The binder, a nanobody, covered a surface of strands and adjoining loops on a nitroreductase from Bacteria candidate phyla, with a helix at one edge. All structures and effects on binding described here came from computational prediction, not from experiment.

Target sequence: MEKGGIIFFKTKKLDQIKNFYVENFDMEIFLDQKKCVILKYENLLLGFCDSDEVENSGVITFFYESKKEVEKKYEKLKKFITVDLKTNPYFKIYHFYIKDPEGRDVEVQHFLDKISEVC

Starting nanobody: QVQLVETGGGLVQAGGSLRLSCAASGNISSFNIVGWYRQAPGKQRELVAAILSSGSIAYADSVQGRFTISRDNAKNAVYLQMNSLTPEDTAVYFCNADRGRPGYGVPPDDYWGQGTQVTVSS

Predicted starting complex, target first:
Amino acid sequence: MEKGGIIFFKTKKLDQIKNFYVENFDMEIFLDQKKCVILKYENLLLGFCDSDEVENSGVITFFYESKKEVEKKYEKLKKFITVDLKTNPYFKIYHFYIKDPEGRDVEVQHFLDKISEVC
Amino acid sequence: QVQLVETGGGLVQAGGSLRLSCAASGNISSFNIVGWYRQAPGKQRELVAAILSSGSIAYADSVQGRFTISRDNAKNAVYLQMNSLTPEDTAVYFCNADRGRPGYGVPPDDYWGQGTQVTVSS
């Protein structure tokens, strides 16, 4: 890995949060530093560091290449859903939201209009 | 909180028309997106028509030219005129109103009605 960005969050539940993203979003362990773990999915790096406080503001968005992929995640994640699956006609996205075990908002979406390749 | 109540569903012959109404308990003009969604058995809820904050209207391709969405802010109501109905239009129709701020990554703050059944017989 030559270049990239990492977004870090404080967590009180490092192992649980790590397992949540690995199991539900196909993230891989990029680096394990005991106090911190960095997870990777495609061009996204998320770091979680053990702490006595939780950072859970903002939104982590995973986007997929089709409505069908979003629907697969929807069925798998049904017990965590906080905002139900629908098309947002303003942004032309097909999406839903969940919360992770520490209350972070996670969006799962498909862009309905073609977008330029970023990777 | 805002309540949305749909009326006007029912059984209709193919080629027929129905007009759905959505009455809101709150001020509908304060919502950024209002619209109609539908859910057929075994399928996900899909967009039918919406009125955006810009005044623009979005229709699903499958209903374009047959359905017309409108709203009456004075009556706090949203309507869906459905013409040239086919059996593929059979579904529960839901009204939705969304207060969410415009922006990617902003969770919606929306309300759903209970739904009204539309059944189109061949």

Residues are numbered sequentially along each chain, not by an antibody scheme. At the outset, the binder's framework and CDR3 surrounded target Lys86, CDR1 and CDR2 rested on target Pro89, and CDR3 extended over target Tyr90, Phe91 and Tyr97. Each round made swaps in the binder and was compared with the parent sequence, the best design up to that point.

## Round 1: P102F/G105Q

In CDR3, Pro102 lay against target Tyr90, while Gly105 grazed target Val59, Tyr97 and Glu107. The pair was predicted to be tolerated, without gain, and the parent sequence stayed. Phe102 found no lasting partner and Gln105 only brushed the surface. The binder's Tyr104 and Val106 lost hydrogen bonds, so the contacts do not explain the even result.

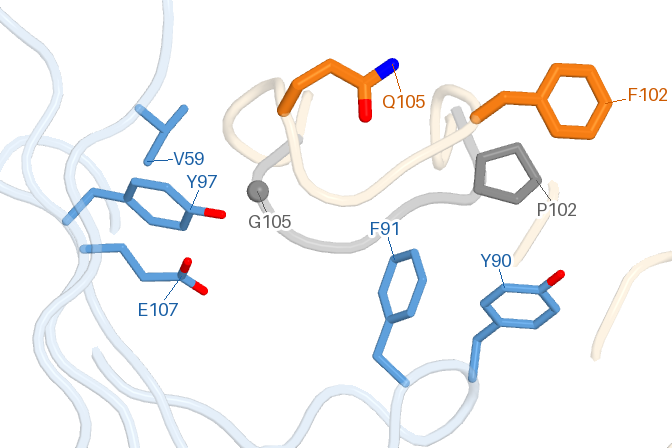
P102F/G105Q near target Val59, Tyr90, Phe91, Tyr97 and Glu107, with old side chains gray, new ones orange and target residues blue. Only one of the repeated predictions is pictured each time, with dashes for its possible hydrogen bonds; some don't hold up in repeat predictions, and the text doesn't count them.

## Round 2: N96R/Y104V

Both swaps fell in CDR3, where Asn96 hydrogen-bonded to target Lys86 and Tyr104 touched target Phe91, Ile93 and Phe111. Together they were computed to be highly unfavorable and were discarded. No reliable binding pose emerged. Arginine may have repelled the lysine, and valine may have been too short to replace the ring.

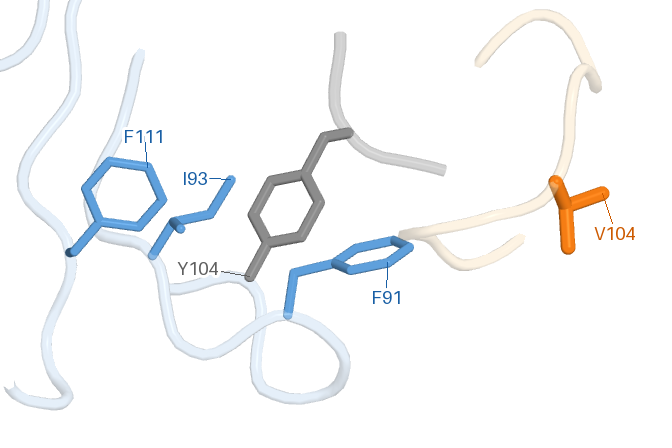
Y104V laid onto the earlier design's pose, with target Phe91, Ile93 and Phe111.

## Round 3: G103N/G105P

These CDR3 glycines made only glancing contacts, Gly103 with target Phe91 and Gly105 around target Val59. Replacing both was predicted to be tolerated but did not displace the parent sequence. Asn103 hydrogen-bonded to target Tyr90, while Pro105 remained peripheral. The gain was perhaps offset in the framework, where Gln44 lost its hydrogen bond to target Glu75.

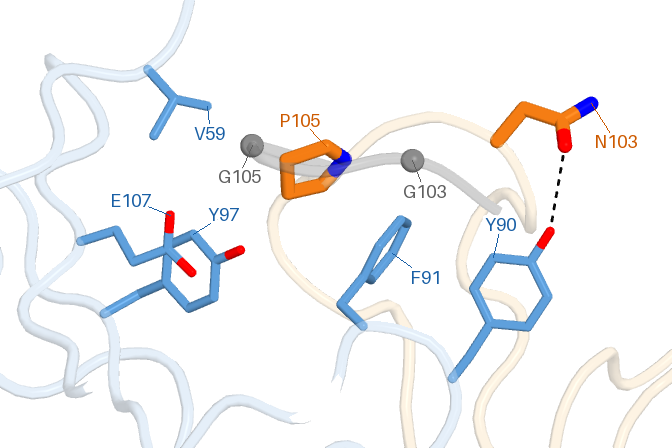
G103N/G105P beside target Val59, Tyr90, Phe91, Tyr97 and Glu107.

## Round 4: L52Y/G105S

Leu52 in CDR2 packed against target Pro89 and Tyr90, and Gly105 still skimmed the surface. The prediction for this pair was severely damaging, and it was dropped. The model could not place the binder with confidence. Since position 105 had accepted larger residues, crowding by Tyr52 was the likelier cause.

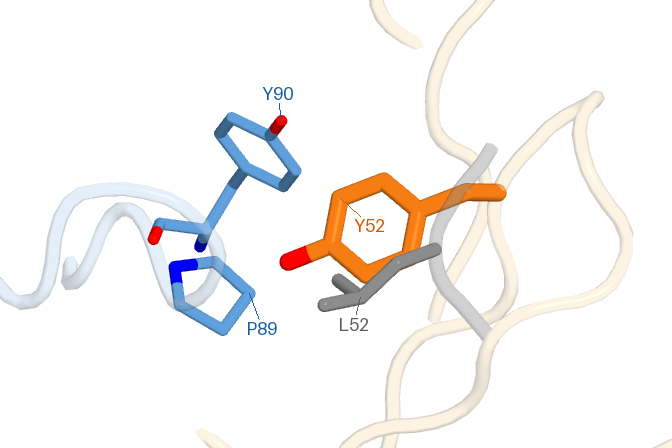
L52Y with target Pro89 and Tyr90.

## Round 5: G103D/Y104R

Gly103 brushed target Phe91, and Tyr104 bonded to that residue's backbone while packing on the surrounding hydrophobic patch. The swaps were predicted to be advantageous and entered the parent sequence. Arg104 kept contact with Phe91 and added a salt bridge to target Glu107 and a hydrogen bond to target Gln109; Asp103 stayed marginal. Arginine probably suited this mixed site by pairing a nonpolar stem with a charged tip.

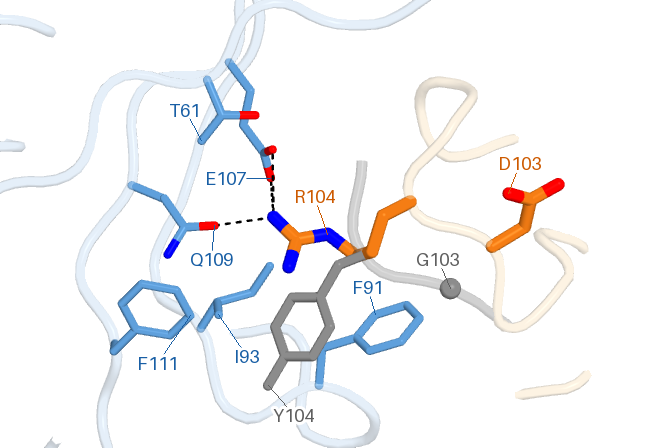
G103D/Y104R among target Thr61, Phe91, Ile93, Glu107, Gln109 and Phe111.

## Round 6: L52R/D110W

Leu52 covered target Pro89 and Tyr90, and Asp110 in CDR3 formed a salt bridge with target Lys86. This combination was computed to be very unfavorable and was not kept. It gave no dependable pose. Either a positive charge on the nonpolar patch or the loss of the lysine's acidic partner could have been responsible.

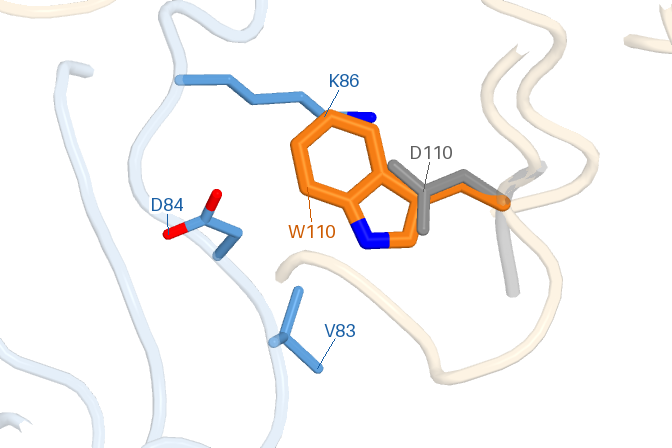
D110W laid onto the earlier design's pose, near target Val83, Asp84 and Lys86.

## Round 7: R104Y/D110E

Arg104 engaged target Phe91, Glu107 and Gln109, while Asp110 paired with target Lys86. Changing them was predicted to be damaging, so both stayed. Glu110 preserved the salt bridge, but the restored Tyr104 made no consistent contact. Losing the arginine's polar bonds was a plausible cause, although the longer acid may have contributed.

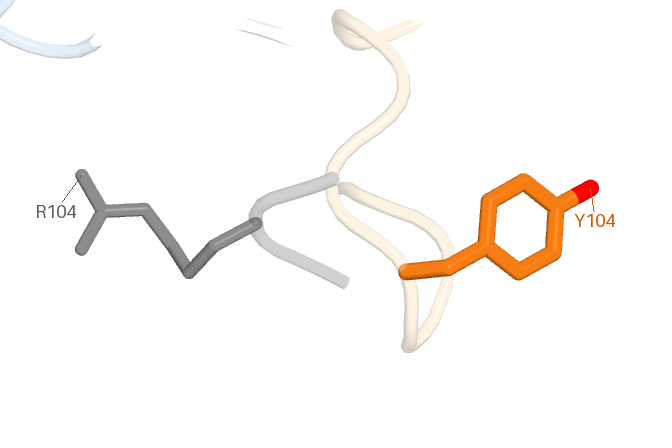
R104Y with the old binder laid onto the new pose and no target residue close enough to draw.

## Round 8: P102W/D110W

Pro102 rested on target Tyr90, and Asp110 balanced the charge of target Lys86. The double tryptophan variant was computed to be strongly unfavorable and was set aside. Trp102 merely grazed target Phe91. Trp110 packed on target Val83 and Lys86 without a salt bridge, and framework Arg45 lost its own to target Asp84. Added bulk apparently could not replace charge pairing.

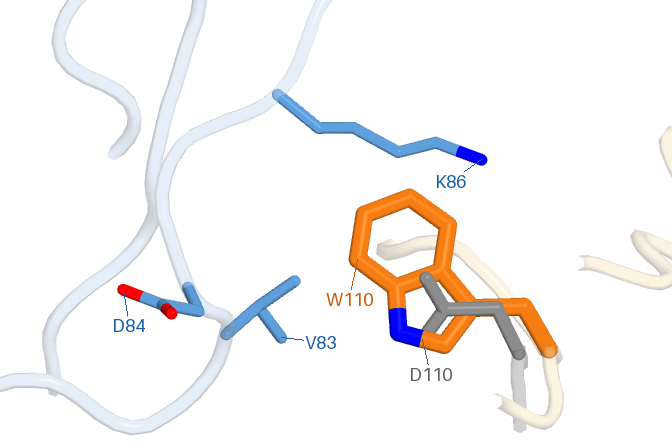
D110W beside target Val83, Asp84 and Lys86.

## Round 9: R104G/G105R

Arg104 reached target Glu107 and Gln109, whereas Gly105 lightly touched target Gly58 and Val59. Exchanging the two was predicted to be tolerated, with no advantage over the parent sequence, which stood. Arg105 took over the bonds to Glu107 and Gln109, and its backbone bonded to target Tyr97. The target thus seemed able to accept the arginine from either position.

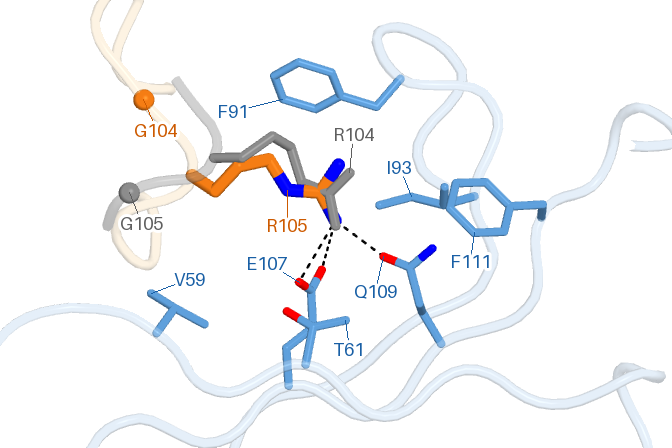
R104G/G105R with target Val59, Thr61, Phe91, Ile93, Glu107, Gln109 and Phe111.

## Round 10: L52D/P108G

Leu52 sat on target Pro89 and Tyr90, and Pro108 in CDR3 on target Val83 and Tyr97. A heavily damaging effect was predicted, and neither swap was retained. No trustworthy complex was obtained. Both removed nonpolar surface, and glycine may also have loosened the loop.

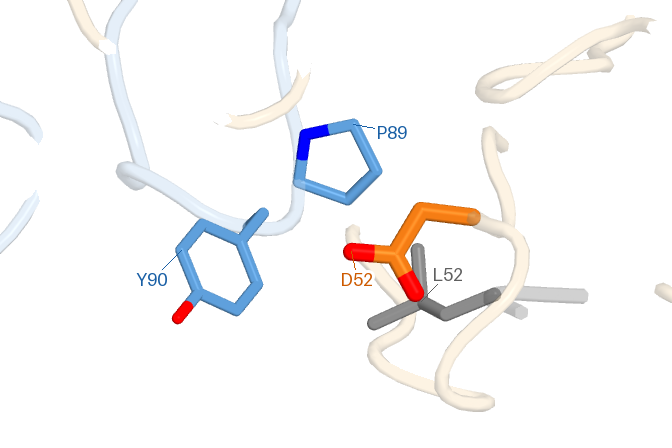
L52D next to target Pro89 and Tyr90.

## Round 11: L52I/P102L

Leu52 and Pro102 both touched target Tyr90, with Leu52 also on target Pro89. The pair was computed to be favorable and joined the parent sequence. Ile52 kept the same partners, while Leu102 spanned target Tyr90 and Phe91. Medium-sized aliphatic side chains probably fitted these rings well, though neither swap was tested alone.

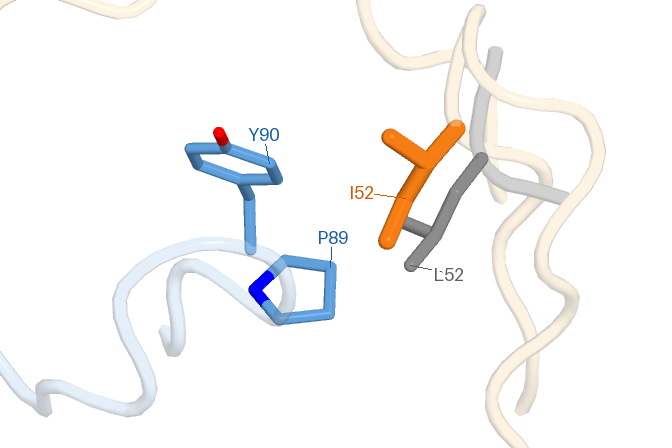
L52I against target Pro89 and Tyr90.

## Round 12: R104H/P107L

Arg104 held target Glu107 and Gln109, and the binder's Pro107 in CDR3 lay on target Tyr97 and Asp105. These swaps were predicted to be very damaging and were rejected. His104 retained only the packing on target Phe91, a contact that Leu102 lost, while Leu107 kept the proline's partners. Histidine, shorter and mostly uncharged, probably could not replace the arginine's bonds.

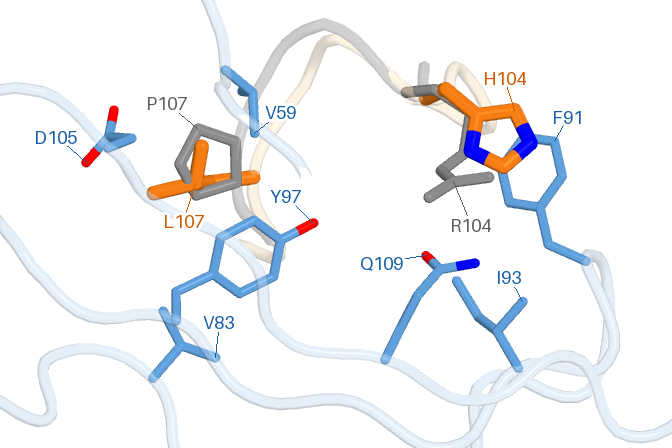
R104H/P107L near target Val59, Val83, Phe91, Ile93, Tyr97, Asp105 and Gln109.

## Round 13: S54D/D98E

Ser54 in CDR2 had no stable contact, and Asp98 in CDR3 formed a salt bridge with target Lys86. The result was computed to be favorable, and the parent sequence took both swaps. Glu98 maintained the bridge and Asp54 brushed target Tyr90. Binder Leu47 and Ala58 gained packing on target Pro89, as did binder Asp110 on target Val83. The longer acid may have let the binder settle more closely.

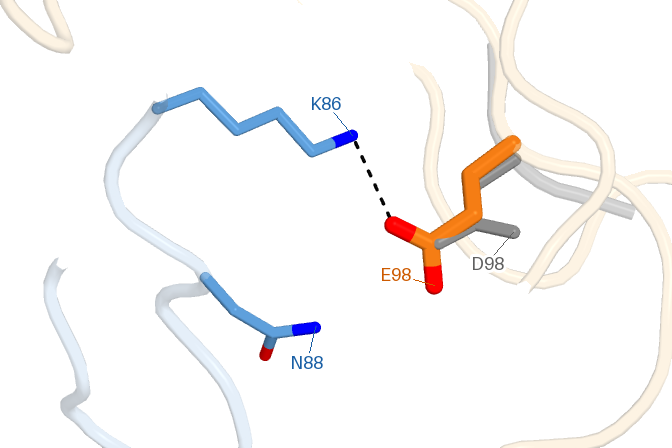
D98E with target Lys86 and Asn88.

## Round 14: N96S/L102D

Asn96 hydrogen-bonded to target Lys86, and Leu102 covered target Tyr90 and Phe91. Prediction showed the change to be damaging, and it was not adopted. Ser96 barely reached the lysine, and Asp102 only skimmed Phe91. A new hydrogen bond from binder Glu98 to target Asn88 apparently did not compensate.

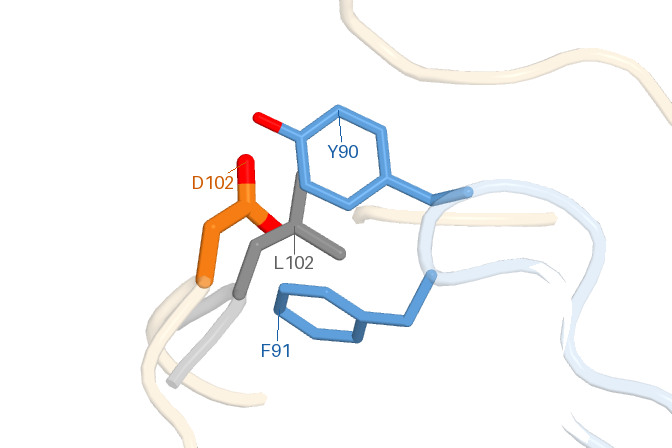
L102D beside target Tyr90 and Phe91.

## Round 15: D54L/R104I

Asp54 sat at the edge of target Tyr90, while Arg104 linked target Phe91, Glu107 and Gln109. The hydrophobic replacements were computed to be markedly unfavorable, leaving the parent sequence unchanged. Leu54 found no steady partner, and Ile104 kept only Phe91. As with histidine, packing without the polar bonds appeared insufficient.

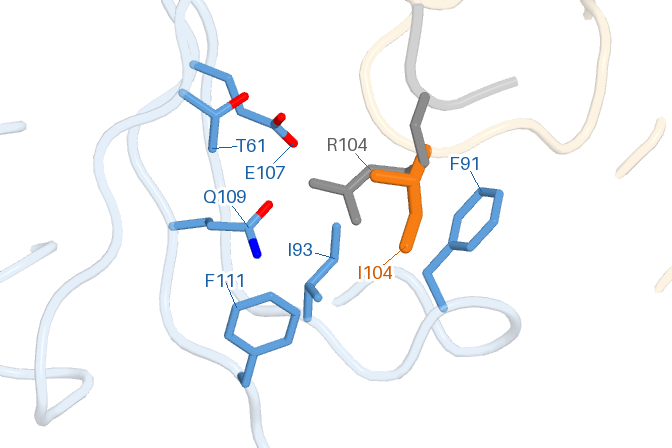
R104I among target Thr61, Phe91, Ile93, Glu107, Gln109 and Phe111.

## Round 16: A50T/D110E

Ala50 in CDR2 grazed target Pro89, and Asp110 contacted target Val83 and Lys86. This pair was predicted to be damaging and was left out. Thr50 packed on Pro89, but Ile33 in CDR1 lost its contact there. Glu110 kept its partners and added a hydrogen bond to the backbone of target Asp84. The largely richer contacts did not account for the decline.

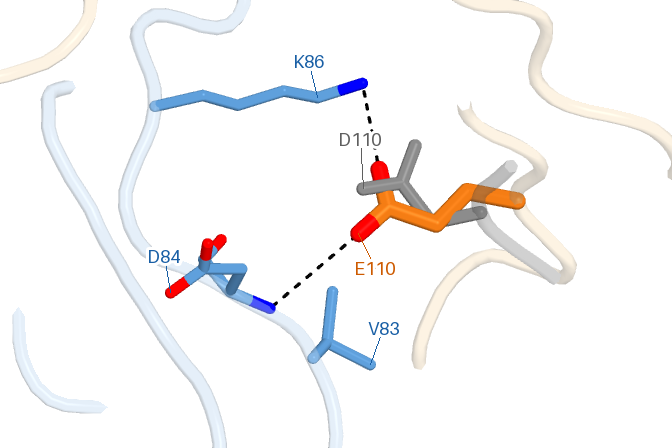
D110E near target Val83, Asp84 and Lys86.

## Round 17: G105K/P107Y

Binder Gly105 brushed target Gly58 and Val59, and binder Pro107 rested on target Tyr97 and Asp105. The swaps were computed to be strongly unfavorable and were abandoned. Lys105 made no lasting contact, whereas Tyr107 kept the proline's partners and added target Thr82 and Val83. Both variants lacking this proline fared poorly despite retaining its contacts, suggesting that it shaped the loop.

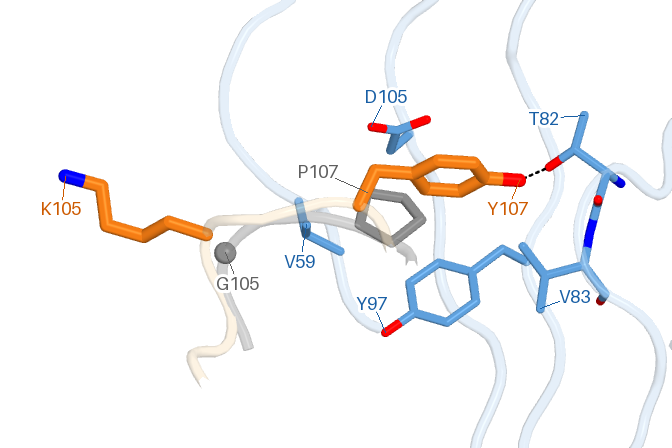
G105K/P107Y with target Val59, Thr82, Val83, Tyr97 and Asp105.

## Round 18: L102F/R104Y

Leu102 packed on target Tyr90 and Phe91, and Arg104 was salt-bridged to target Glu107. The aromatic pair was predicted to be damaging, so the parent sequence was retained. Phe102 kept the leucine's partners. Tyr104 packed on target Phe91, Ile93 and Phe111 and hydrogen-bonded to target Gln109, but this broader contact seemingly did not repay the lost salt bridge.

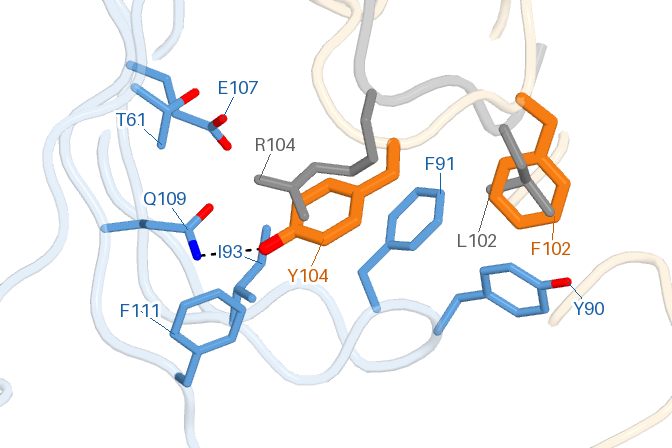
L102F/R104Y among target Thr61, Tyr90, Phe91, Ile93, Glu107, Gln109 and Phe111.

## What the target favors

The best design came from round 13 and carried L52I/S54D/D98E/P102L/G103D/Y104R. It was predicted to bind far better than the starting nanobody, with a confidently modelled interface.

Final nanobody: QVQLVETGGGLVQAGGSLRLSCAASGNISSFNIVGWYRQAPGKQRELVAAIISDGSIAYADSVQGRFTISRDNAKNAVYLQMNSLTPEDTAVYFCNAERGRLDRGVPPDDYWGQGTQVTVSS

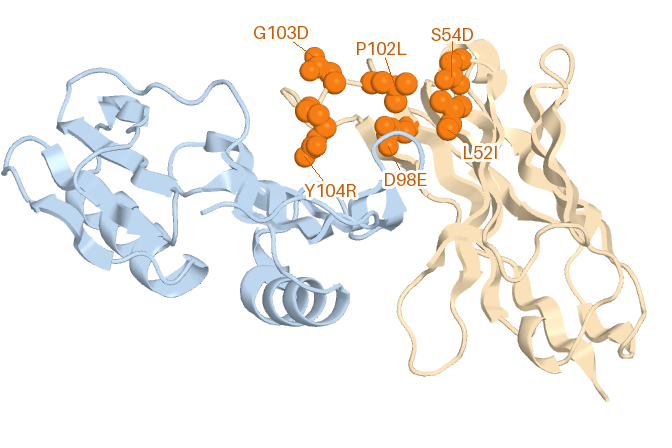
The final complex, with the target pale blue, the binder pale orange and side chains that differ from the start as orange spheres.

Because swaps came in pairs, preferences at single positions remain inferences. The predictions favored surrounding target Lys86 with the binder's acidic Glu98 and Asp110, the hydrogen-bonding Asn96, and framework Tyr37 and Trp112, while framework Arg45 paired with target Asp84. On target Pro89, Tyr90 and Phe91 they favored medium-sized aliphatic residues, notably binder Ile52 and Leu102, supported by Ile33 and Leu47. Target Glu107 and Gln109 were best met by an arginine at binder position 104, with 105 a comparable alternative. Binder prolines 107 and 108 suited the surface around target Tyr97.

The predictions argued against aromatic or charged residues at binder position 52, tryptophan or aspartate at 102, and replacing Asn96, Asp110 or either proline. They also disfavored giving up the arginine's salt bridge for packing alone, since extra contacts did not reliably improve predicted binding.